User: How does a binder grip exposed, greasy helices bordered by charged side chains? That is the problem at this site on a CRAL-TRIO domain-containing protein from hard ticks (Ixodidae).

Target: MNGREETHESGFLRSGAWNPAEVNFAELQRGSLLCLEHMAGNPASQTLGIVLLVDYAEFTADKVLYCNIGLIRRALEYIQDCMPMRMKAVHFVKQSYAFDIFFALIRPFIKAKLAGRFQFHGTNFEKLHEEISPKVLPEEYGGQGPPLDFEAFWRRLGEQEQEFAAGSRFGYAMGDHDDLPEEAETTKPEEDQDERTAL

Starting minibinder: MKKEKDKKKKEKMEKKIEKTMKILKEKIEEFKKNNPGDGSPLKIFEDRQEQIEEMFDYLKEEDEFDEEDWELFLDYIILVIKYVEKKKQ

Reply: It has to cover nonpolar surface without burying charges that lack partners. This 89-residue binder uses its second and third helices and the loop between them. All structures and outcomes here come from computed predictions, not measurements. Each step is compared with the template, the best design so far.

User: What does p.Ile44Phe do?

Reply: It is predicted to be helpful and enters the template. In the binder's second helix, Ile44 has no stable partner, whereas phenylalanine rests against target Tyr66. The larger ring probably bridges a gap.

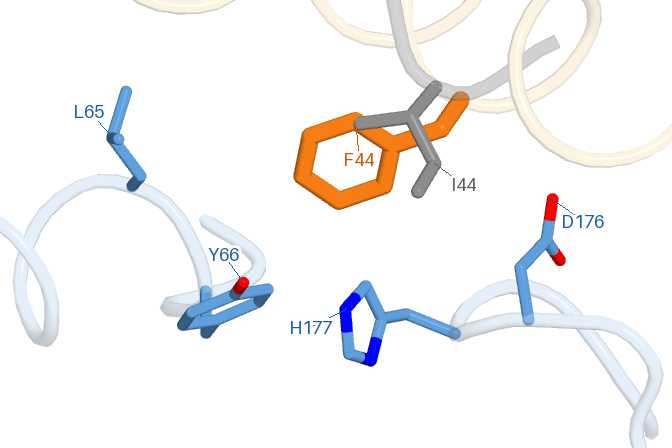
p.Ile44Phe near target Leu65 and Tyr66, with the old side chain gray, the new one orange and target residues blue. The close-ups each come from a single predicted structure, whose polar contacts are dashed; only those that persist from model to model count as bonds in the text.

User: And p.Glu71Lys?

Reply: It is predicted to be harmless, but is not kept. Neither side chain at this third-helix position steadily engages the target, which may be why reversing the charge matters little.

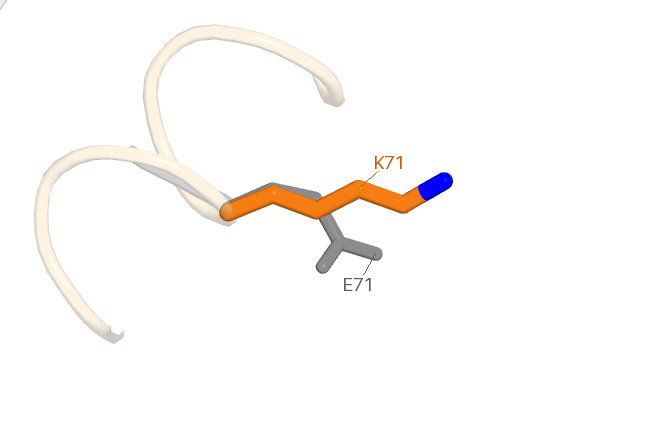
p.Glu71Lys, with the old binder overlaid on the new pose and no target residue close enough to draw.

User: What about p.Asp47Met/p.Asp69Gln/p.Tyr76Phe?

Reply: This ranks lower, so the template stands. Binder position 69 trades its salt bridge to target Arg107 for hydrogen bonds to that arginine and the Ala104 backbone. Binder Phe76 adds target Leu65, and binder Met47 grazes target Asn68. The binder shifts, losing contacts with target Ile69. The missing charge pair may contribute, but no change is tested alone.

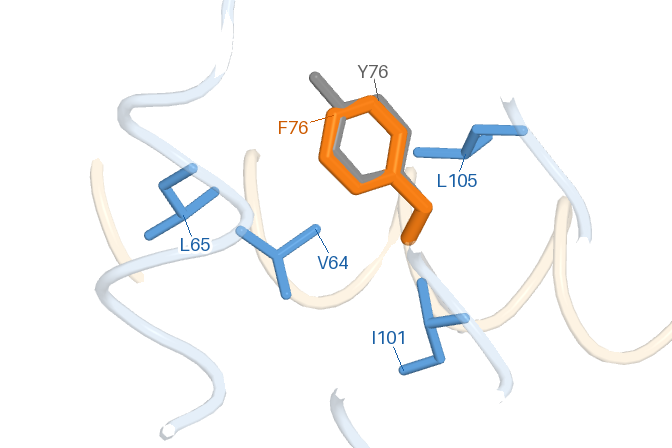
p.Tyr76Phe among target Val64, Leu65, Ile101 and Leu105.

User: How does p.Phe65Leu fare?

Reply: It ranks far lower and is dropped. The binder's loop residue Phe65 lies against target Pro108, but with leucine the complex cannot be modelled reliably, so contacts cannot explain the fall.

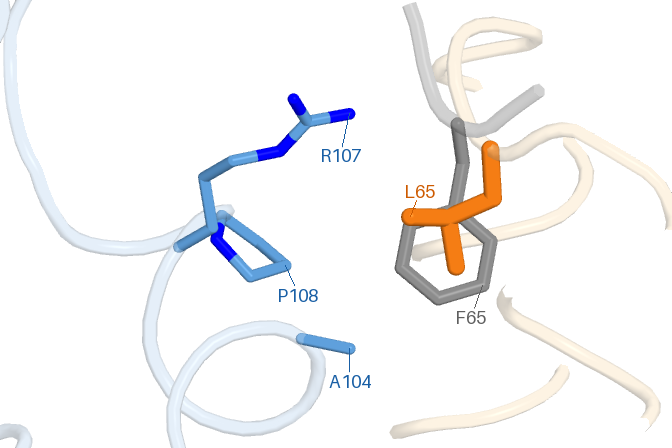
p.Phe65Leu laid onto the earlier pose, beside target Ala104, Arg107 and Pro108.

User: What comes of p.Pro41Leu/p.Met55Leu/p.Leu59Tyr?

Reply: Predicted affinity is higher, and all three second-helix changes join the template. Binder Tyr59 keeps the contact with target Pro108 and adds Leu105, also hydrogen bonding to its backbone. Binder Leu55 retains target Ile69 and exchanges Leu105 for Phe109. Binder position 41 has no lasting contact either way, though leucine generally suits helices better than proline. The credit cannot be divided from this step.

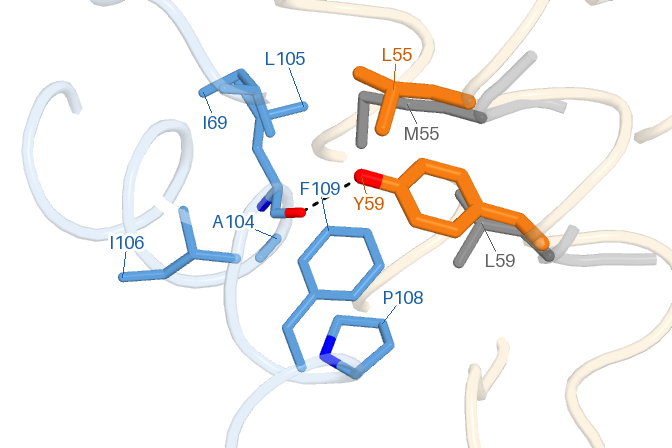
p.Met55Leu/p.Leu59Tyr with target Ile69, Leu105, Pro108 and Phe109.

User: And p.Phe65Met/p.Tyr76Pro/p.Tyr83Glu?

Reply: The set is predicted to be very harmful and is discarded. No dependable pose emerges. In the template, these binder positions meet target Pro108, the Val64, Ile101 and Leu105 patch, and Leu65 and Tyr66, respectively. Proline plausibly disrupts the third helix, though the other changes may also hurt.

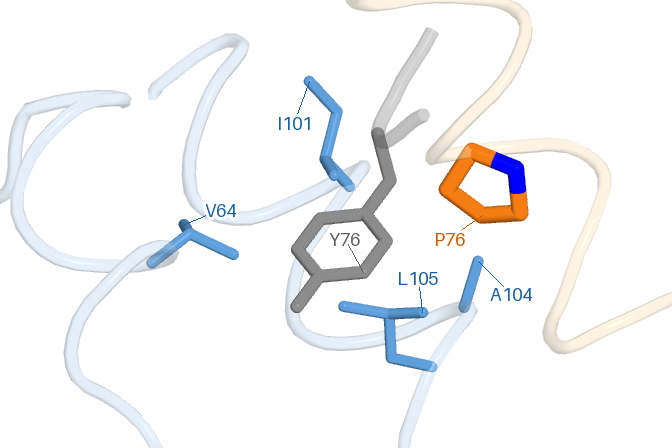
p.Tyr76Pro with target Val64, Ile101, Ala104 and Leu105.

User: What does p.Tyr59Phe do?

Reply: It ranks about level, and tyrosine stays. The ring still covers target Leu105 and Pro108 without the backbone hydrogen bond, suggesting that the hydroxyl is dispensable.

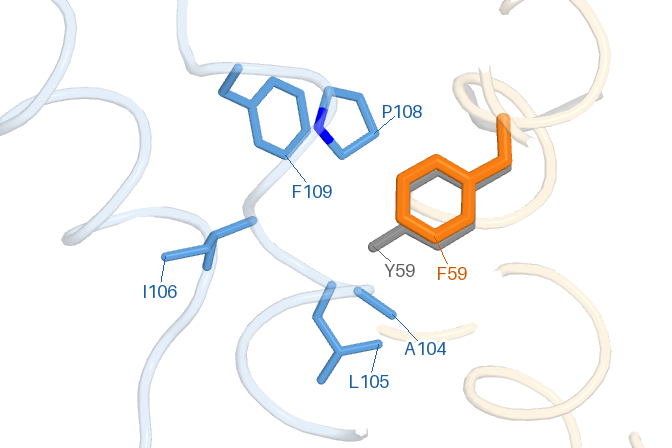
p.Tyr59Phe beside target Leu105 and Pro108.

User: How about p.Phe44His?

Reply: Predicted affinity is essentially unchanged, so the template keeps phenylalanine. Histidine also leans on target Tyr66, so a more polar ring apparently serves too.

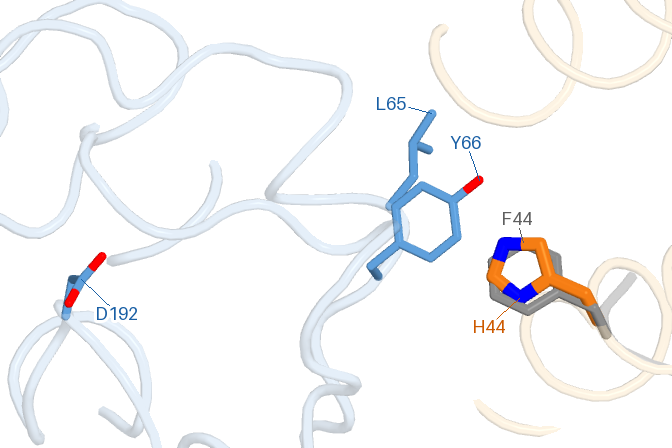
p.Phe44His near target Leu65, Tyr66 and Asp192.

User: And p.Val80Leu?

Reply: It is predicted to be harmless and is not adopted. Either third-helix residue touches target Leu65. Binder Arg48 gains a hydrogen bond to the target's Tyr66 backbone, and binder Tyr76 reaches target Leu65, without evident benefit.

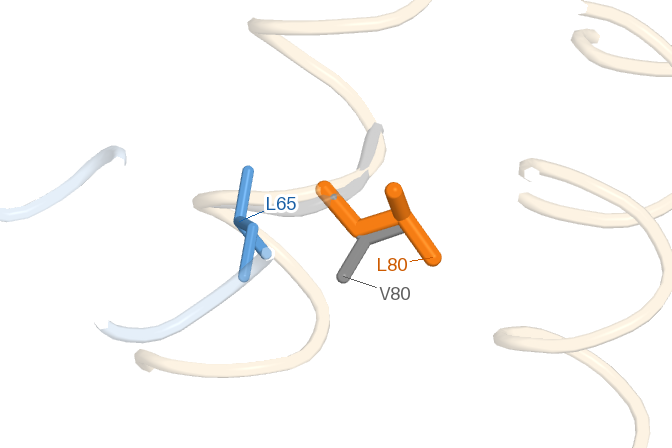
p.Val80Leu beside target Leu65.

User: What does p.Phe65Leu do on the present template?

Reply: Here it ranks about the same, and phenylalanine is retained. Leucine meets target Arg107 instead of Pro108. Among other adjustments, binder Tyr59 moves its hydrogen bond from the backbone of target Leu105 to that of Ala104, and binder Leu55 picks up target Leu105. Since the same change ranks far lower before p.Pro41Leu/p.Met55Leu/p.Leu59Tyr, that trio may lessen reliance on the loop's ring.

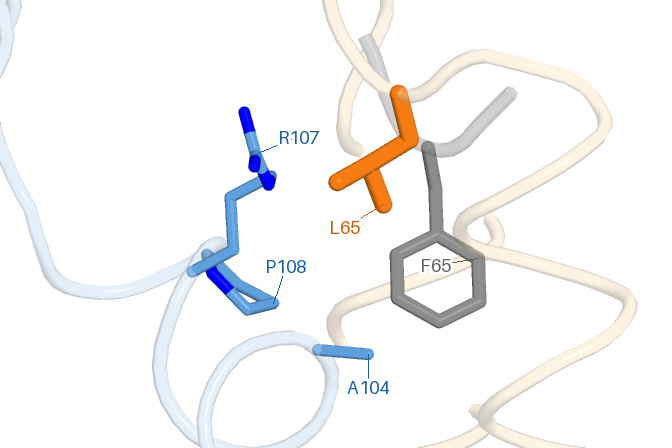
p.Phe65Leu with target Ala104, Arg107 and Pro108.

User: What about p.Glu62Leu?

Reply: The ranking hardly moves, and the template stays. Both side chains in this binder loop lie against target Pro108, so extra hydrophobicity seems to add nothing.

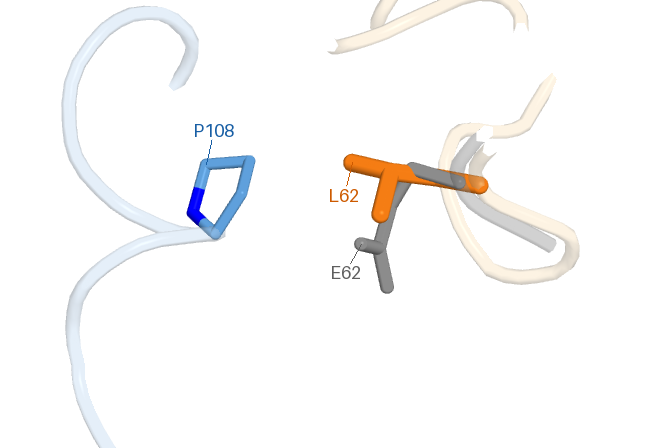
p.Glu62Leu by target Pro108, with the old binder overlaid on the new pose.

User: And p.Tyr59Phe/p.Tyr76Phe/p.Leu79Ala?

Reply: Predicted affinity is lower, and none is kept. In the binder's third helix, Leu79 covers target Ala61 and Leu65, while alanine only brushes Leu65. Binder Phe76 adds target Leu65, but binder positions 48 and 59 lose their hydrogen bonds to the target backbone. Because p.Tyr59Phe alone appears harmless, suspicion falls on the shortened side chain at 79 or the lost hydroxyl at 76.

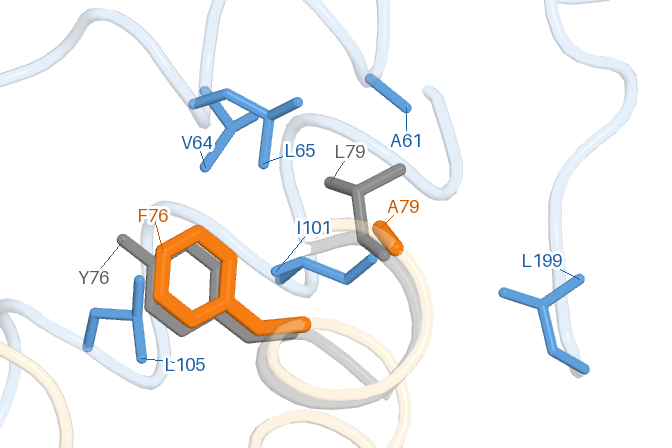
p.Tyr76Phe/p.Leu79Ala with target Ala61, Val64, Leu65, Ile101 and Leu105.

User: How does p.Phe44Asp/p.Phe65Trp/p.Leu72Ile fare?

Reply: It ranks far lower and is set aside. Binder Asp44 and Trp65 no longer hold target Tyr66 and Pro108. On the third helix, Ile72 keeps target Tyr97, Asp100 and Ile101 but loses Ala104. The binder moves, also giving up contacts with target Ile69 and Phe109, so the cost probably reflects widespread loss of nonpolar cover.

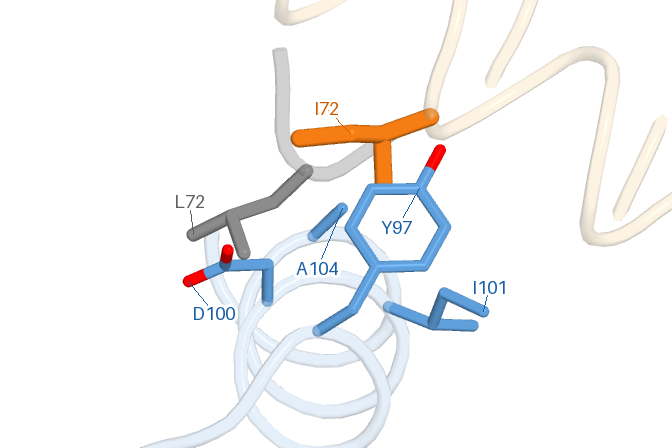
p.Leu72Ile among target Tyr97, Asp100, Ile101 and Ala104.

User: What about p.Leu55Asp/p.Glu64Asp/p.Leu72Tyr?

Reply: Predicted affinity is much lower, leaving the template as it is. In a shifted pose, binder Asp55 loses target Ile69 and only skims Leu105 and Phe109. The backbone of binder residue 64 releases target Arg107, while binder Tyr72 hydrogen bonds to target Asp100 but leaves Ala104. A carboxylate facing greasy surface is a plausible cause, though not an isolated one.

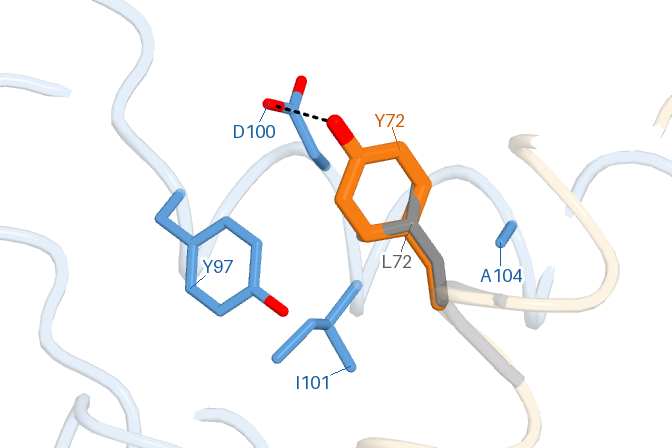
p.Leu72Tyr by target Tyr97, Asp100, Ile101 and Ala104, with the old binder overlaid on the new pose.

User: And p.Arg48Gln?

Reply: It is predicted to be harmless, with arginine retained. From the second helix, glutamine likewise hydrogen bonds to the backbone of target Leu65, so the charge seems unnecessary.

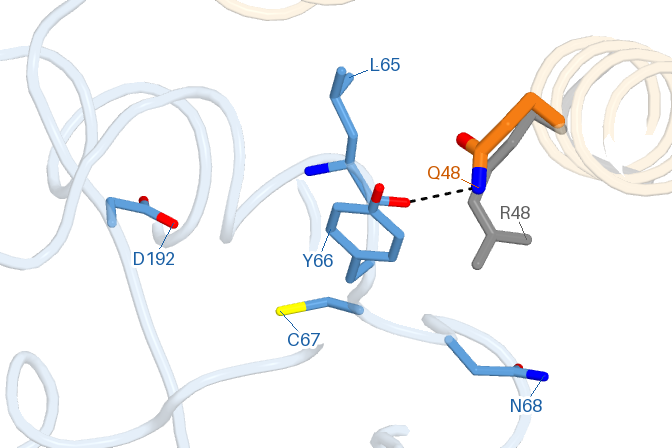
p.Arg48Gln near target Leu65, Tyr66, Cys67 and Asn68.

User: What comes of p.Leu55Glu/p.Glu64Arg/p.Leu79Met?

Reply: This step is predicted to be harmful and is not carried forward. Binder Glu55 keeps target Ile69 but loses Phe109. Binder Arg64 hydrogen bonds to the target's Pro108 backbone, replacing the link to Arg107, and binder Met79 adds target Val64. Acid at binder position 55 is again suspect, but again has company.

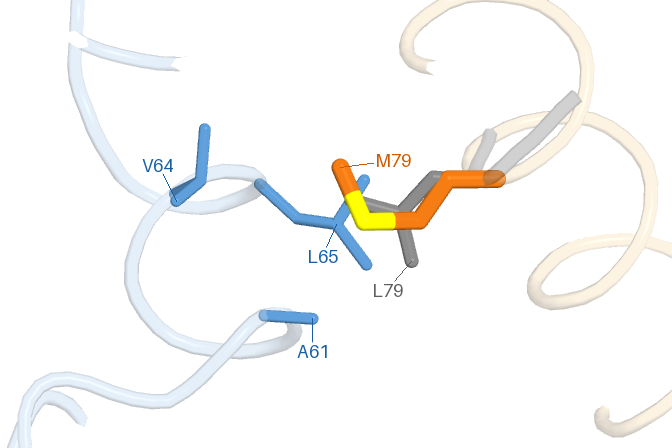
p.Leu79Met with target Ala61, Val64 and Leu65.

User: How about p.Asp63Pro/p.Glu71Lys/p.Tyr83Lys?

Reply: It ranks alongside the template, which stays. On the third helix, Lys83 still touches target Leu65 and swaps a hydrogen bond to target Tyr66 for salt bridges with target Asp62 and Glu195, perhaps an even trade. Binder Pro63, in the loop, finds no steady partner, and binder Lys71 scarcely reaches target Tyr97.

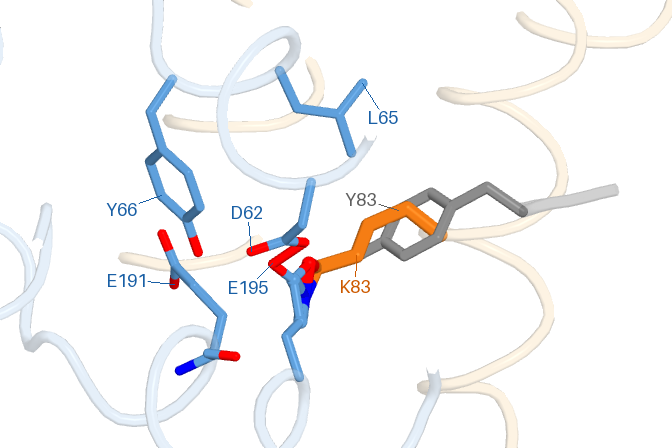
p.Tyr83Lys with target Asp62, Leu65, Tyr66 and Glu195.

User: And p.Glu62Asp?

Reply: Predicted affinity is similar, and glutamate remains. The shorter binder side chain nearly loses touch with target Pro108, suggesting that this contact matters little.

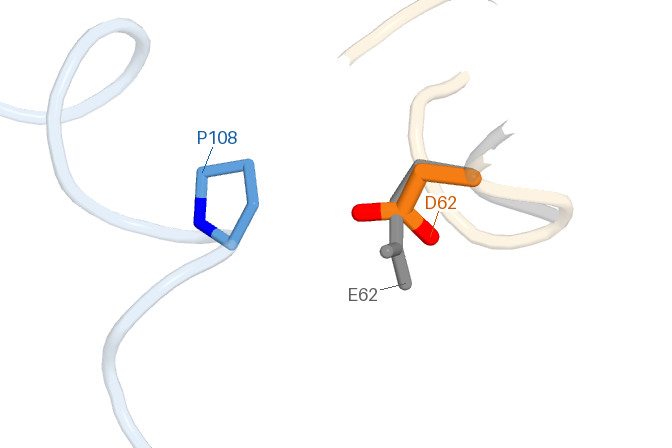
p.Glu62Asp beside target Pro108.

User: Which design is best overall?

Reply: The template carrying p.Pro41Leu/p.Ile44Phe/p.Met55Leu/p.Leu59Tyr, which ranks higher than the start and has a confidently predicted interface.

Its sequence: MKKEKDKKKKEKMEKKIEKTMKILKEKIEEFKKNNPGDGSLLKFFEDRQEQIEELFDYYKEEDEFDEEDWELFLDYIILVIKYVEKKKQ

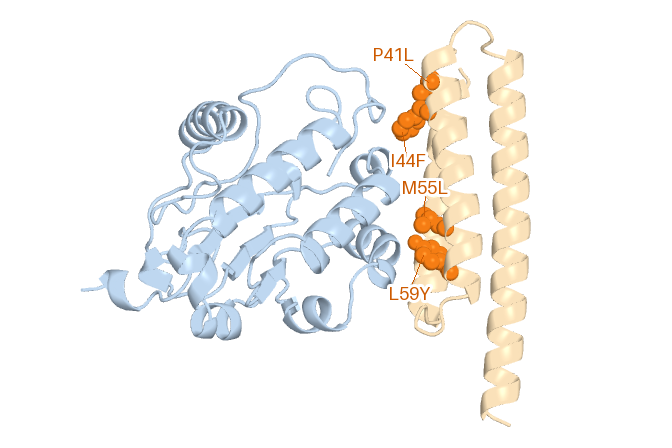
The whole final complex, with the target pale blue, the binder pale orange and side chains that differ from the start as orange spheres.

User: So what does this target want from a binder?

Reply: The predictions favor broad nonpolar cover. On the binder's second helix, that means a ring at 44 against target Tyr66, leucine at 55 against target Ile69 and Phe109, and tyrosine or phenylalanine at 59 over target Leu105 and Pro108. Only the gain at 44 is isolated. On the third helix, binder Leu72, Tyr76 and Leu79 cover the surface from target Ile101 to Leu65. At the rim, binder Gln51 and Arg48 hydrogen bond to the target backbone, with glutamine also serving at 48, and binder Asp69 pairs with target Arg107.

Binder positions 62, 71, 80 and 83 tolerate the level-ranking swaps described, while phenylalanine is the safest choice at 65, where tolerance of leucine depends on the background. On the weaker evidence of combined changes, the predictions disfavor acids at binder positions 44 and 55, proline at 76, alanine at 79 and loss of the salt bridge to target Arg107.